# Mutating a minibinder against pantothenate synthetase

The starting design is a 64-residue minibinder whose first strand leads through a loop into a helix, and it has no reliably predicted position on its target. That target is pantothenate synthetase from Burkholderiales, possibly just one domain of it. All structures and binding effects here are inferred by computation, not observed.

Target sequence: MRTLVNVHIPHEPFNTLMRNGSVGAVIEQIIQECKPEVIYFTEQSRRRGAVLVVDIAQPGDLPSIAEPWFLKFNAECEFRIAMKPEDLQKAELDRLGAKWK

Starting binder: MKRILTVYEDIDGMSEEEIQELIEELVEAFYKWKKSLSKAEGKDLEGSLSMKKDGNTLTIISTI

Predicted starting complex, target first:
């Protein structure tokens, strides 16, 4: 099942890793292990973050996705099930279409 | 270090039996995670699991 992951990254240890030049290598290691479909890095309201889309087999996989972010960045993680347009159309689009008539 | 993991599940169209199975899977996943972390740190870690149903959204907050 495809899942949207929001990662909230505190200033430390991120800033220390950036100053010593190692932050890129840490992120690259996480990407190689997690293998997200997409990843974007964000900054909003003075807060760094990342947004990932990952495909997981079961809810028990979520801690494995989050743990590298916890350990390397002291982060917080939020997960949301992402519904693709084709999943919506496959399931209930004909009934939802009645609303638009 | 406090690990906060939040999950938002869309339960629209799920039966009560399907919702119960999902809850049981999430509870099992939490205790397996807590046990694995406790082994790695060499002590029994404390943690909490809370669940809230709000309309068609089940919110699960895990803290260890």
């Amino acid at each position: 099942m495809r899942t949207l992951v929001n990662v909230h990254i505190p200033h430390e240890p991120f800033n220390t890793l950036m100053r010593n030049g190692s932050v890129g290598a840490v992120i690259e290691q996480i990407i190689q292990e997690c293998k997200p479909e997409v990843i974007y890095f964000t900054e909003q309201s003075r807060r760094r973050g990342a947004v990932l889309v990952v495909d997981i087999a079961q809810p028990g996989d979520l801690p494995s996705i989050a743990e590298p972010w916890f350990l390397k960045f002291n982060a917080e993680c939020e997960f949301r099930i992402a519904m693709k347009p084709e999943d919506l159309q496959k399931a209930e689009l004909d009934r939802l279409g009645a609303k638009w008539k | 270090m406090k690990r906060i993991l939040t999950v938002y599940e869309d339960i629209d169209g799920m039966s009560e039996e399907e919702i119960q199975e999902l809850i049981e899977e999430l509870v099992e996943a939490f205790y397996k995670w807590k046990k694995s972390l406790s082994k790695a740190e060499g002590k029994d870690l404390e943690g909490s699991l809370s669940m809230k149903k709000d309309g068609n959204t089940l919110t699960i907050i895990s803290t260890i």

Each variant is compared with its parent, the best design up to that point, and every mutation is in the binder.

## Variant 1

Methionine 1 to valine, arginine 3 to glutamine, leucine 5 to isoleucine and leucine 22 to aspartate are together predicted to be deleterious. The mutations trim the N-terminal residue, remove a charge from the strand, reshape one of its hydrophobic side chains and add an acid to the helix. Neither design docks convincingly, so contacts cannot explain the difference.

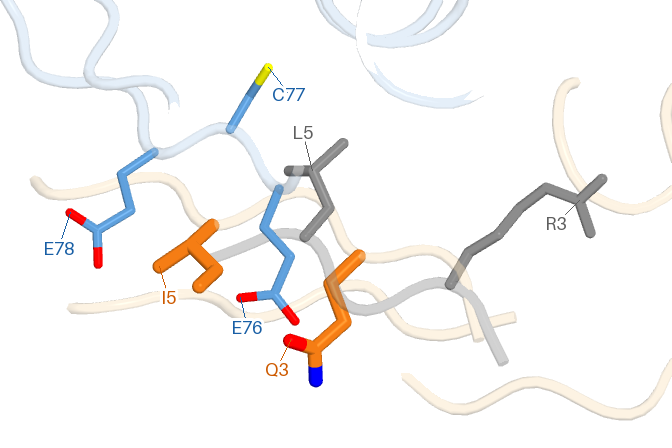
Leucine 5 to isoleucine and arginine 3 to glutamine near target Glu76, Cys77 and Glu78, with the old binder superposed on the new pose (old side chains gray, new orange, target blue). These views use one predicted model apiece and draw its polar contacts as dashes; the discussion ignores those that don't recur across predictions.

## Variant 2

With methionine 1 to serine, leucine 5 to methionine, threonine 6 to isoleucine and leucine 37 to valine, predicted binding is weaker. The strand loses a hydroxyl and the helix gets a shorter side chain, but placement remains uncertain. The starting design stays the parent.

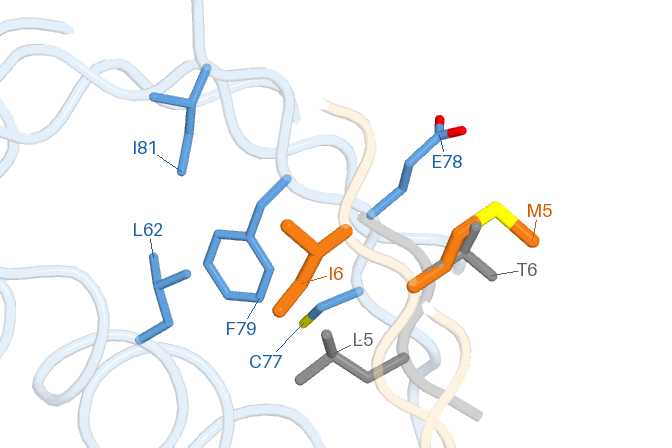
Leucine 5 to methionine and threonine 6 to isoleucine beside target Leu62, Cys77, Glu78, Phe79 and Ile81, with the old binder overlaid on the new pose.

## Variant 3

Isoleucine 4 to valine with leucine 22 to lysine is predicted to be about neutral. A pose does emerge: binder Val4 rests against target Glu76 and forms a main-chain hydrogen bond with target Cys77, suggesting strand pairing. Lys22, in the binder's helix, makes no consistent contact with the target. Neither mutation is kept.

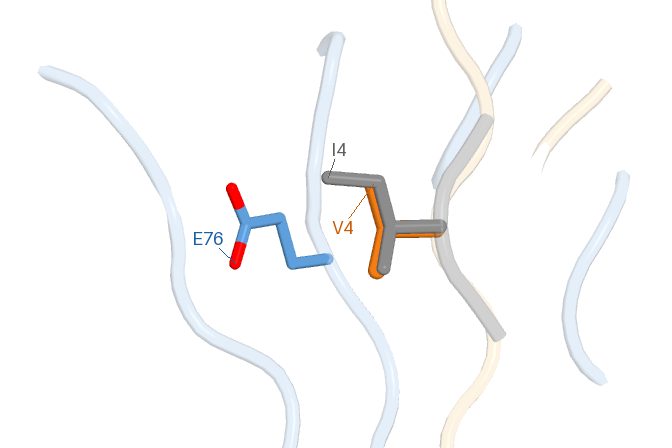
Isoleucine 4 to valine next to target Glu76.

## Variant 4

Methionine 1 to tyrosine and threonine 6 to phenylalanine give weaker predicted binding. Aromatic rings can bury considerable surface, but adding them at the terminus and in the strand produces no dependable interface, and the parent stands.

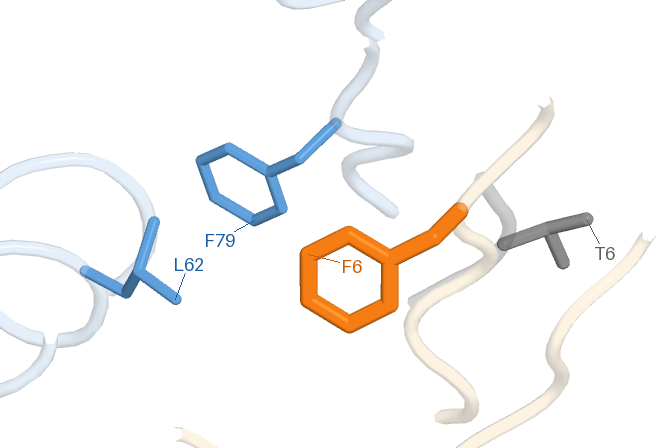
Threonine 6 to phenylalanine near target Leu62 and Phe79, with the old binder superposed on the new pose.

## Variant 5

The combination of threonine 6 to methionine and leucine 22 to phenylalanine is predicted to be deleterious. Both strand and helix gain hydrophobic bulk, yet the binder finds no definite site, leaving the cause unclear.

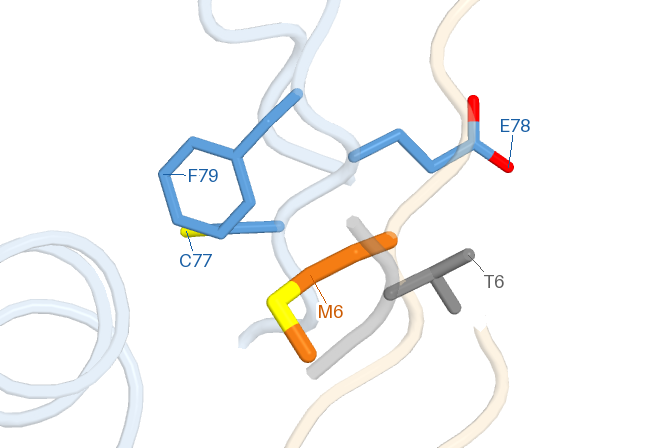
Threonine 6 to methionine beside target Cys77, Glu78 and Phe79.

## Variant 6

When methionine 1 to serine and threonine 6 to isoleucine are tried on their own, predicted binding is again weaker, and docking stays unresolved. Every replacement of binder Thr6 so far has been hydrophobic and has accompanied a loss, though always alongside another mutation.

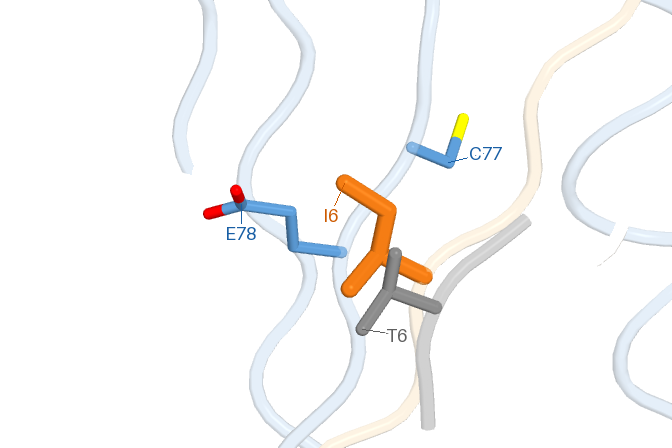
Threonine 6 to isoleucine near target Cys77 and Glu78.

## Variant 7

Arginine 3 to leucine plus valine 7 to alanine is predicted to be deleterious. The strand gives up a positive charge and a β-branched residue, the kind that generally favors an extended backbone. Without a trustworthy pose, neither can be tied to a lost contact.

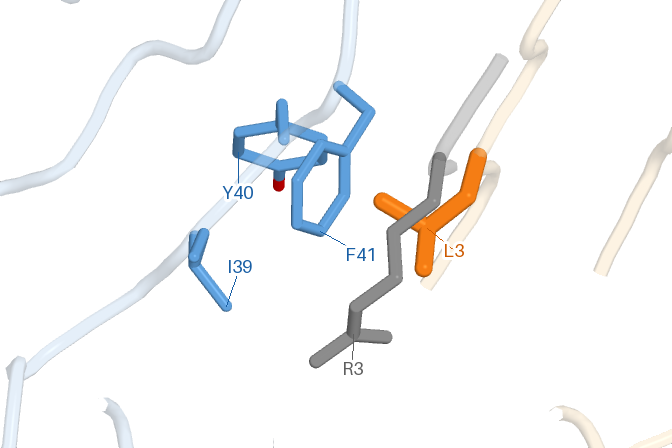
Arginine 3 to leucine near target Ile39, Tyr40 and Phe41, with the old binder overlaid on the new pose.

## Variant 8

For arginine 3 to tyrosine with leucine 22 to methionine, predicted binding is weaker. A ring replaces the strand's charge and the helix gains a more flexible side chain, but there is no credible complex to interpret. The parent is still the starting design.

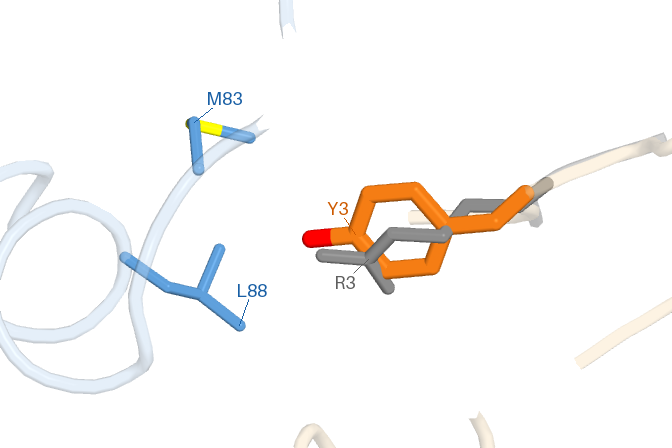
Arginine 3 to tyrosine near target Met83 and Leu88, with the old binder superposed on the new pose.

## Variant 9

Aspartate 12 to isoleucine and leucine 26 to tyrosine are predicted to be strongly beneficial, and this variant becomes the parent. The binder now has a defined seat, its first strand hydrogen-bonded along the target strand from Cys77 to Ile81.

Binder Ile12, in the loop, lies against target Glu92, where an aspartate would plausibly have been repelled. Binder Tyr26, in the helix, meets target Pro59, and proline rings make good partners for aromatic faces. Either mutation could account for the gain.

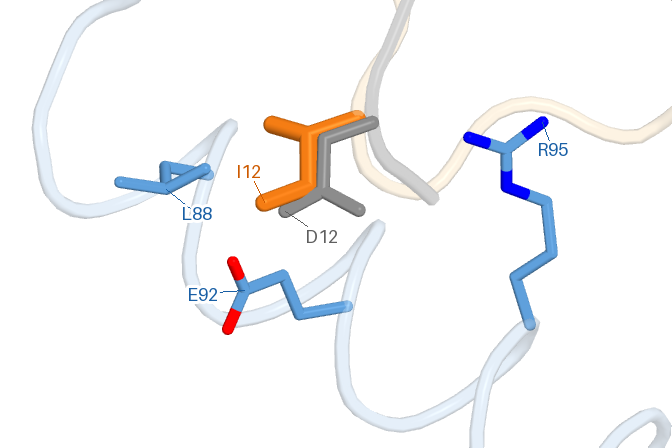
Aspartate 12 to isoleucine beside target Leu88, Glu92 and Arg95, with the old binder overlaid on the new pose.

## Variant 10

Tyrosine 8 to histidine, glycine 13 to tryptophan, serine 15 to aspartate and tryptophan 33 to isoleucine make predicted binding much weaker. The defined pose is lost, and the mutations are discarded.

In the parent, binder Tyr8 hydrogen-bonds to target Glu78 and lies across Glu78 and Arg80, while binder Trp33 covers target Pro63 and Phe70. The binder's Gly13 only grazes target Glu92 and Arg95, and its Ser15 has no lasting contact. Shrinking both interface aromatics is a likely cause, although a tryptophan in place of glycine could also strain the loop.

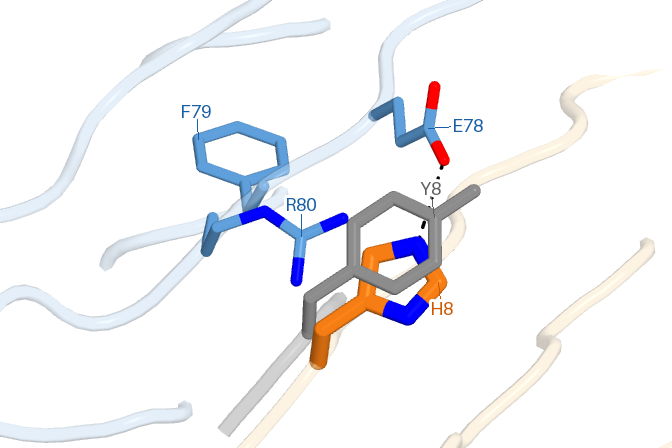
Tyrosine 8 to histidine beside target Glu78, Phe79 and Arg80.

## Variant 11

Methionine 1 to valine with threonine 6 to isoleucine is predicted to be strongly deleterious. The binder again loses its settled position. In the parent, binder Met1 touches target Phe70 and Leu71, and binder Thr6 makes backbone hydrogen bonds to target Cys77 and Phe79 while leaning on Glu78.

Isoleucine could in principle make the same backbone bonds, so threonine's small polar side chain may simply suit that acidic neighbor better. This fits the earlier losses at position 6, but the mutation is not isolated.

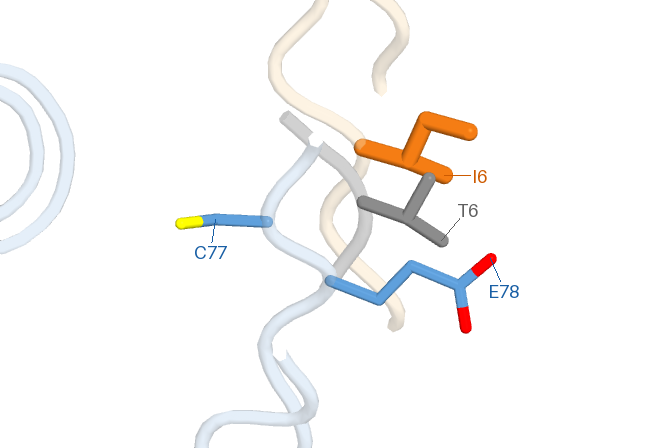
Threonine 6 to isoleucine next to target Cys77 and Glu78.

## Variant 12

Isoleucine 11 to threonine and tryptophan 33 to tyrosine leave predicted binding essentially unchanged. Binder loop position 11 has no persistent target contact with either residue. Binder Tyr33 retains target Pro63 and gives up Phe70 but gains a hydrogen bond to Glu67, while binder Leu5 loses target Leu62 and Pro63. The new polar interaction may offset the lost packing. The parent is retained.

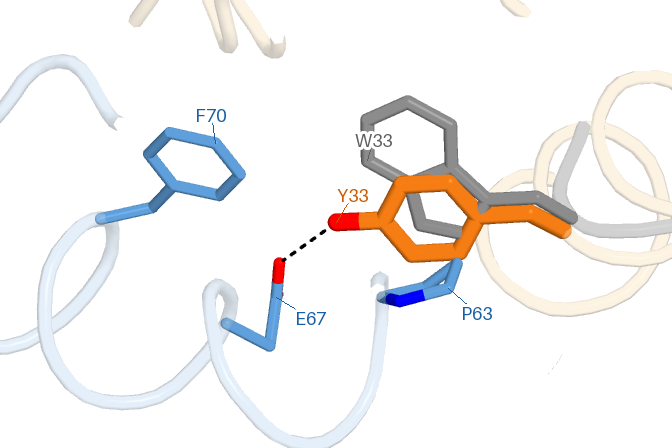
Tryptophan 33 to tyrosine among target Pro63, Glu67 and Phe70.

## Variant 13

Predicted binding is much weaker with isoleucine 4 to valine and tyrosine 8 to alanine. Binder Val4 reproduces the isoleucine's contacts with target Glu76 and Cys77. Binder Ala8 preserves the backbone bonds to target Phe79 and Ile81 and still touches Arg80, but loses both the hydrogen bond and the packing with Glu78.

The missing tyrosine is the likelier cause, which suggests that strand pairing needs side-chain support. The variant is dropped.

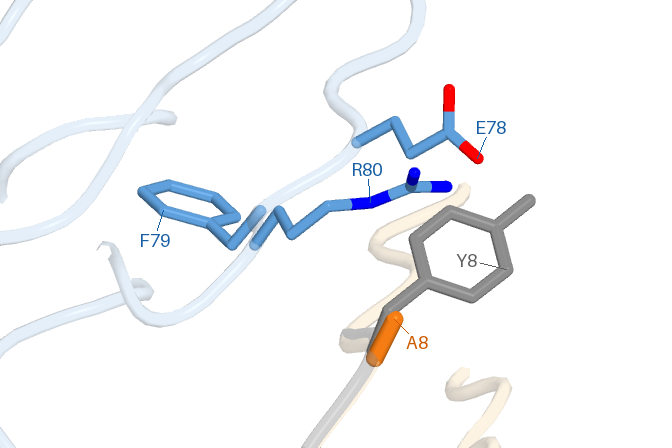
Tyrosine 8 to alanine beside target Glu78, Phe79 and Arg80.

## Variant 14

Methionine 1 to serine, glutamate 9 to isoleucine, serine 38 to aspartate and aspartate 44 to glutamate are together predicted to be beneficial. All are carried forward.

The contacts offer little explanation. Binder Ser1 gives up the methionine's hold on target Phe70 and Leu71 and merely brushes Asn74, so that packing appears dispensable. Binder Ile9 touches target Ile81 more lightly than the glutamate did, and binder positions 38 and 44 have no sustained target contact before or after. Removing a charge beside the nonpolar Ile81 may help, as may isoleucine's preference for strands.

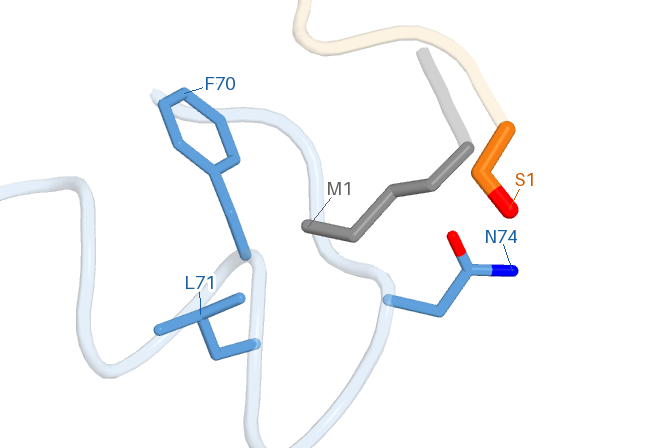
Methionine 1 to serine near target Phe70, Leu71 and Asn74.

## Variant 15

Leucine 5 to isoleucine paired with alanine 29 to phenylalanine is predicted to be strongly deleterious. Binder Ile5 keeps target Leu62 and Phe79 but exchanges Pro63 for Ala66 and Phe70. In the binder's helix, Ala29 touched only target Pro59, whereas Phe29 also reaches Gly60, Leu62 and Pro63.

Meanwhile, binder Val7 loses target Leu62 and Phe79. The added ring may act as a wedge, displacing the strand from this hydrophobic patch, though the branching of Ile5 could contribute. The parent stays.

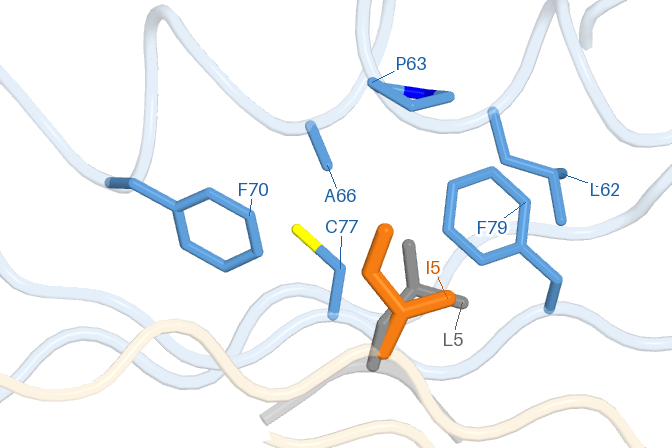
Leucine 5 to isoleucine amid target Leu62, Pro63, Ala66, Phe70, Cys77 and Phe79.

## Variant 16

With leucine 5 to methionine and aspartate 10 to proline, predicted binding is stronger, making this the new parent. Binder Met5 contacts the same target Leu62, Pro63 and Phe79 as leucine did. Binder Pro10 sacrifices the aspartate's backbone hydrogen bond to target Ile81 and instead nestles against Ile81 and Met83.

A nonpolar ring suits those neighbors and may also stiffen the end of the strand, but its effect cannot be separated from the methionine's.

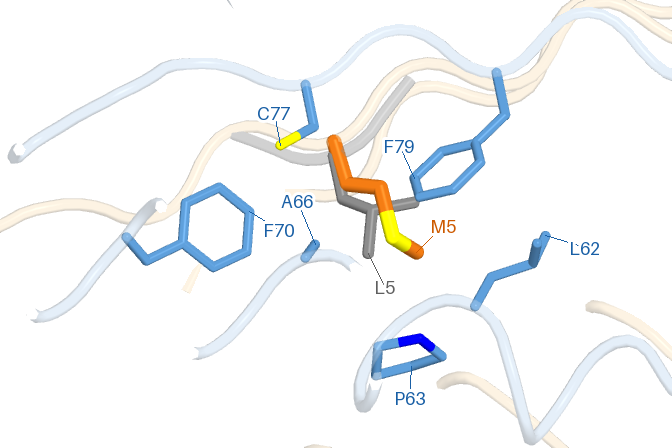
Leucine 5 to methionine amid target Leu62, Pro63, Ala66, Phe70, Cys77 and Phe79.

## Variant 17

Isoleucine 4 to arginine and isoleucine 9 to tryptophan are predicted to be beneficial, and both are kept. Binder Arg4 maintains the contact with target Glu76 and the backbone bond to Cys77. Its charge may complement the glutamate, though no salt bridge is modelled. Binder Trp9 extends beyond target Ile81 to the target's Met1 and Pro59, plausibly burying more nonpolar surface.

Elsewhere, binder Trp33 gains a hydrogen bond to target Glu67, while the binder's Thr6, Val7 and Ala29 lose packing with target Glu78, Ile81 and Pro59, respectively. The gain may therefore partly reflect a wider adjustment.

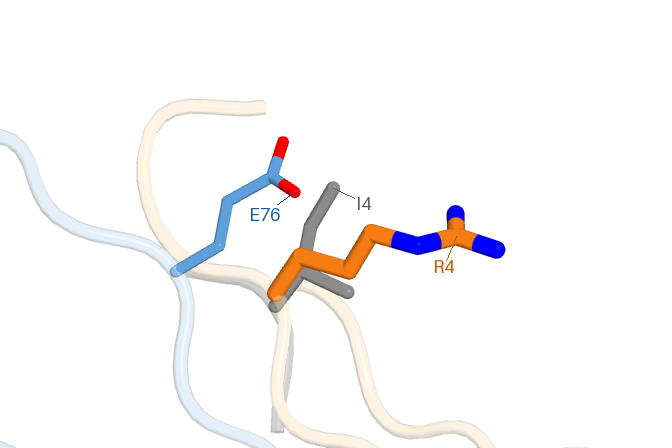
Isoleucine 4 to arginine next to target Glu76.

## Variant 18

Proline 10 to glutamate with tyrosine 26 to serine gives weaker predicted binding. Binder Glu10 only skims target Arg80, Ile81 and Met83, where proline sat firmly against the latter two, and binder Ser26 hardly reaches target Pro59. Binder Thr6 regains its contact with target Glu78, apparently without compensating. Both mutations replace a well-packed ring with a polar group, so either may be responsible, and neither is kept.

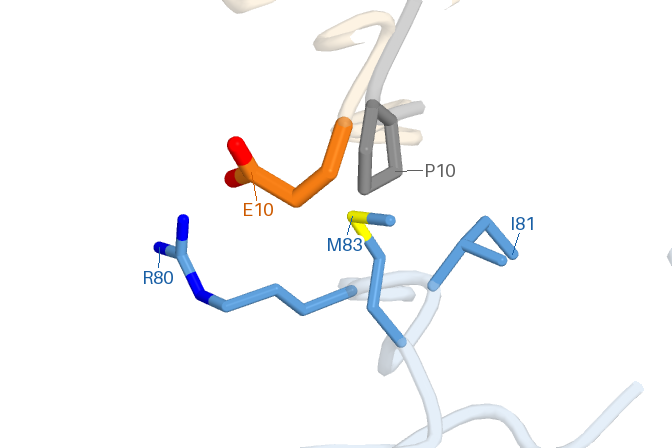
Proline 10 to glutamate beside target Arg80, Ile81 and Met83.

## What the target wants from a binder

The best design is variant 17, which accumulates the mutations of variants 9, 14, 16 and 17. Its interface is confidently modelled, and its predicted binding is much stronger than the starting design's.

Final binder: SKRRMTVYWPIIGMSEEEIQELIEEYVEAFYKWKKSLDKAEGKELEGSLSMKKDGNTLTIISTI

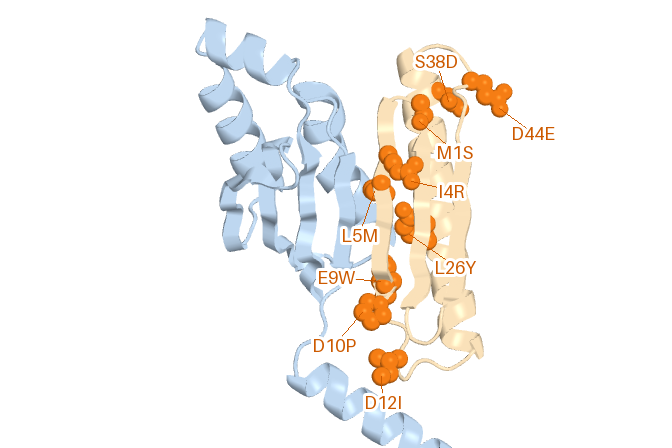
The final complex, with the target pale blue, the binder pale orange and side chains that differ from the start as orange spheres.

The predictions favor a binder strand that pairs with target Cys77, Phe79 and Ile81 through the backbone of positions 4, 6 and 8. On the side facing target Glu76, Glu78 and Arg80, they favor side chains with polar groups: arginine at 4, threonine at 6 and tyrosine at 8. On the other side, binder Met5 and Val7 supply hydrophobic cover for target Leu62 and Phe79, and binder Arg3 forms a salt bridge with target Glu67 while lying against Phe70.

Beyond the pairing, the predictions favor nonpolar surface, with binder Trp9 against the target's Met1, Pro59 and Ile81, Pro10 against Ile81 and Met83, and Ile12 against Met83 and Ala91. The binder's helix contributes Glu25 and Tyr26 at target Pro59, plus an aromatic hydrogen-bond donor at 33, tryptophan or tyrosine, by target Pro63 and Glu67.

The binder changes to avoid appear to be hydrophobic replacements at 6, smaller residues at 8, 26 or 33 that give up the aromatic packing, acids at 10 or 12, and a bulky ring at 29. Since every variant combines mutations, these remain inferred preferences for each position.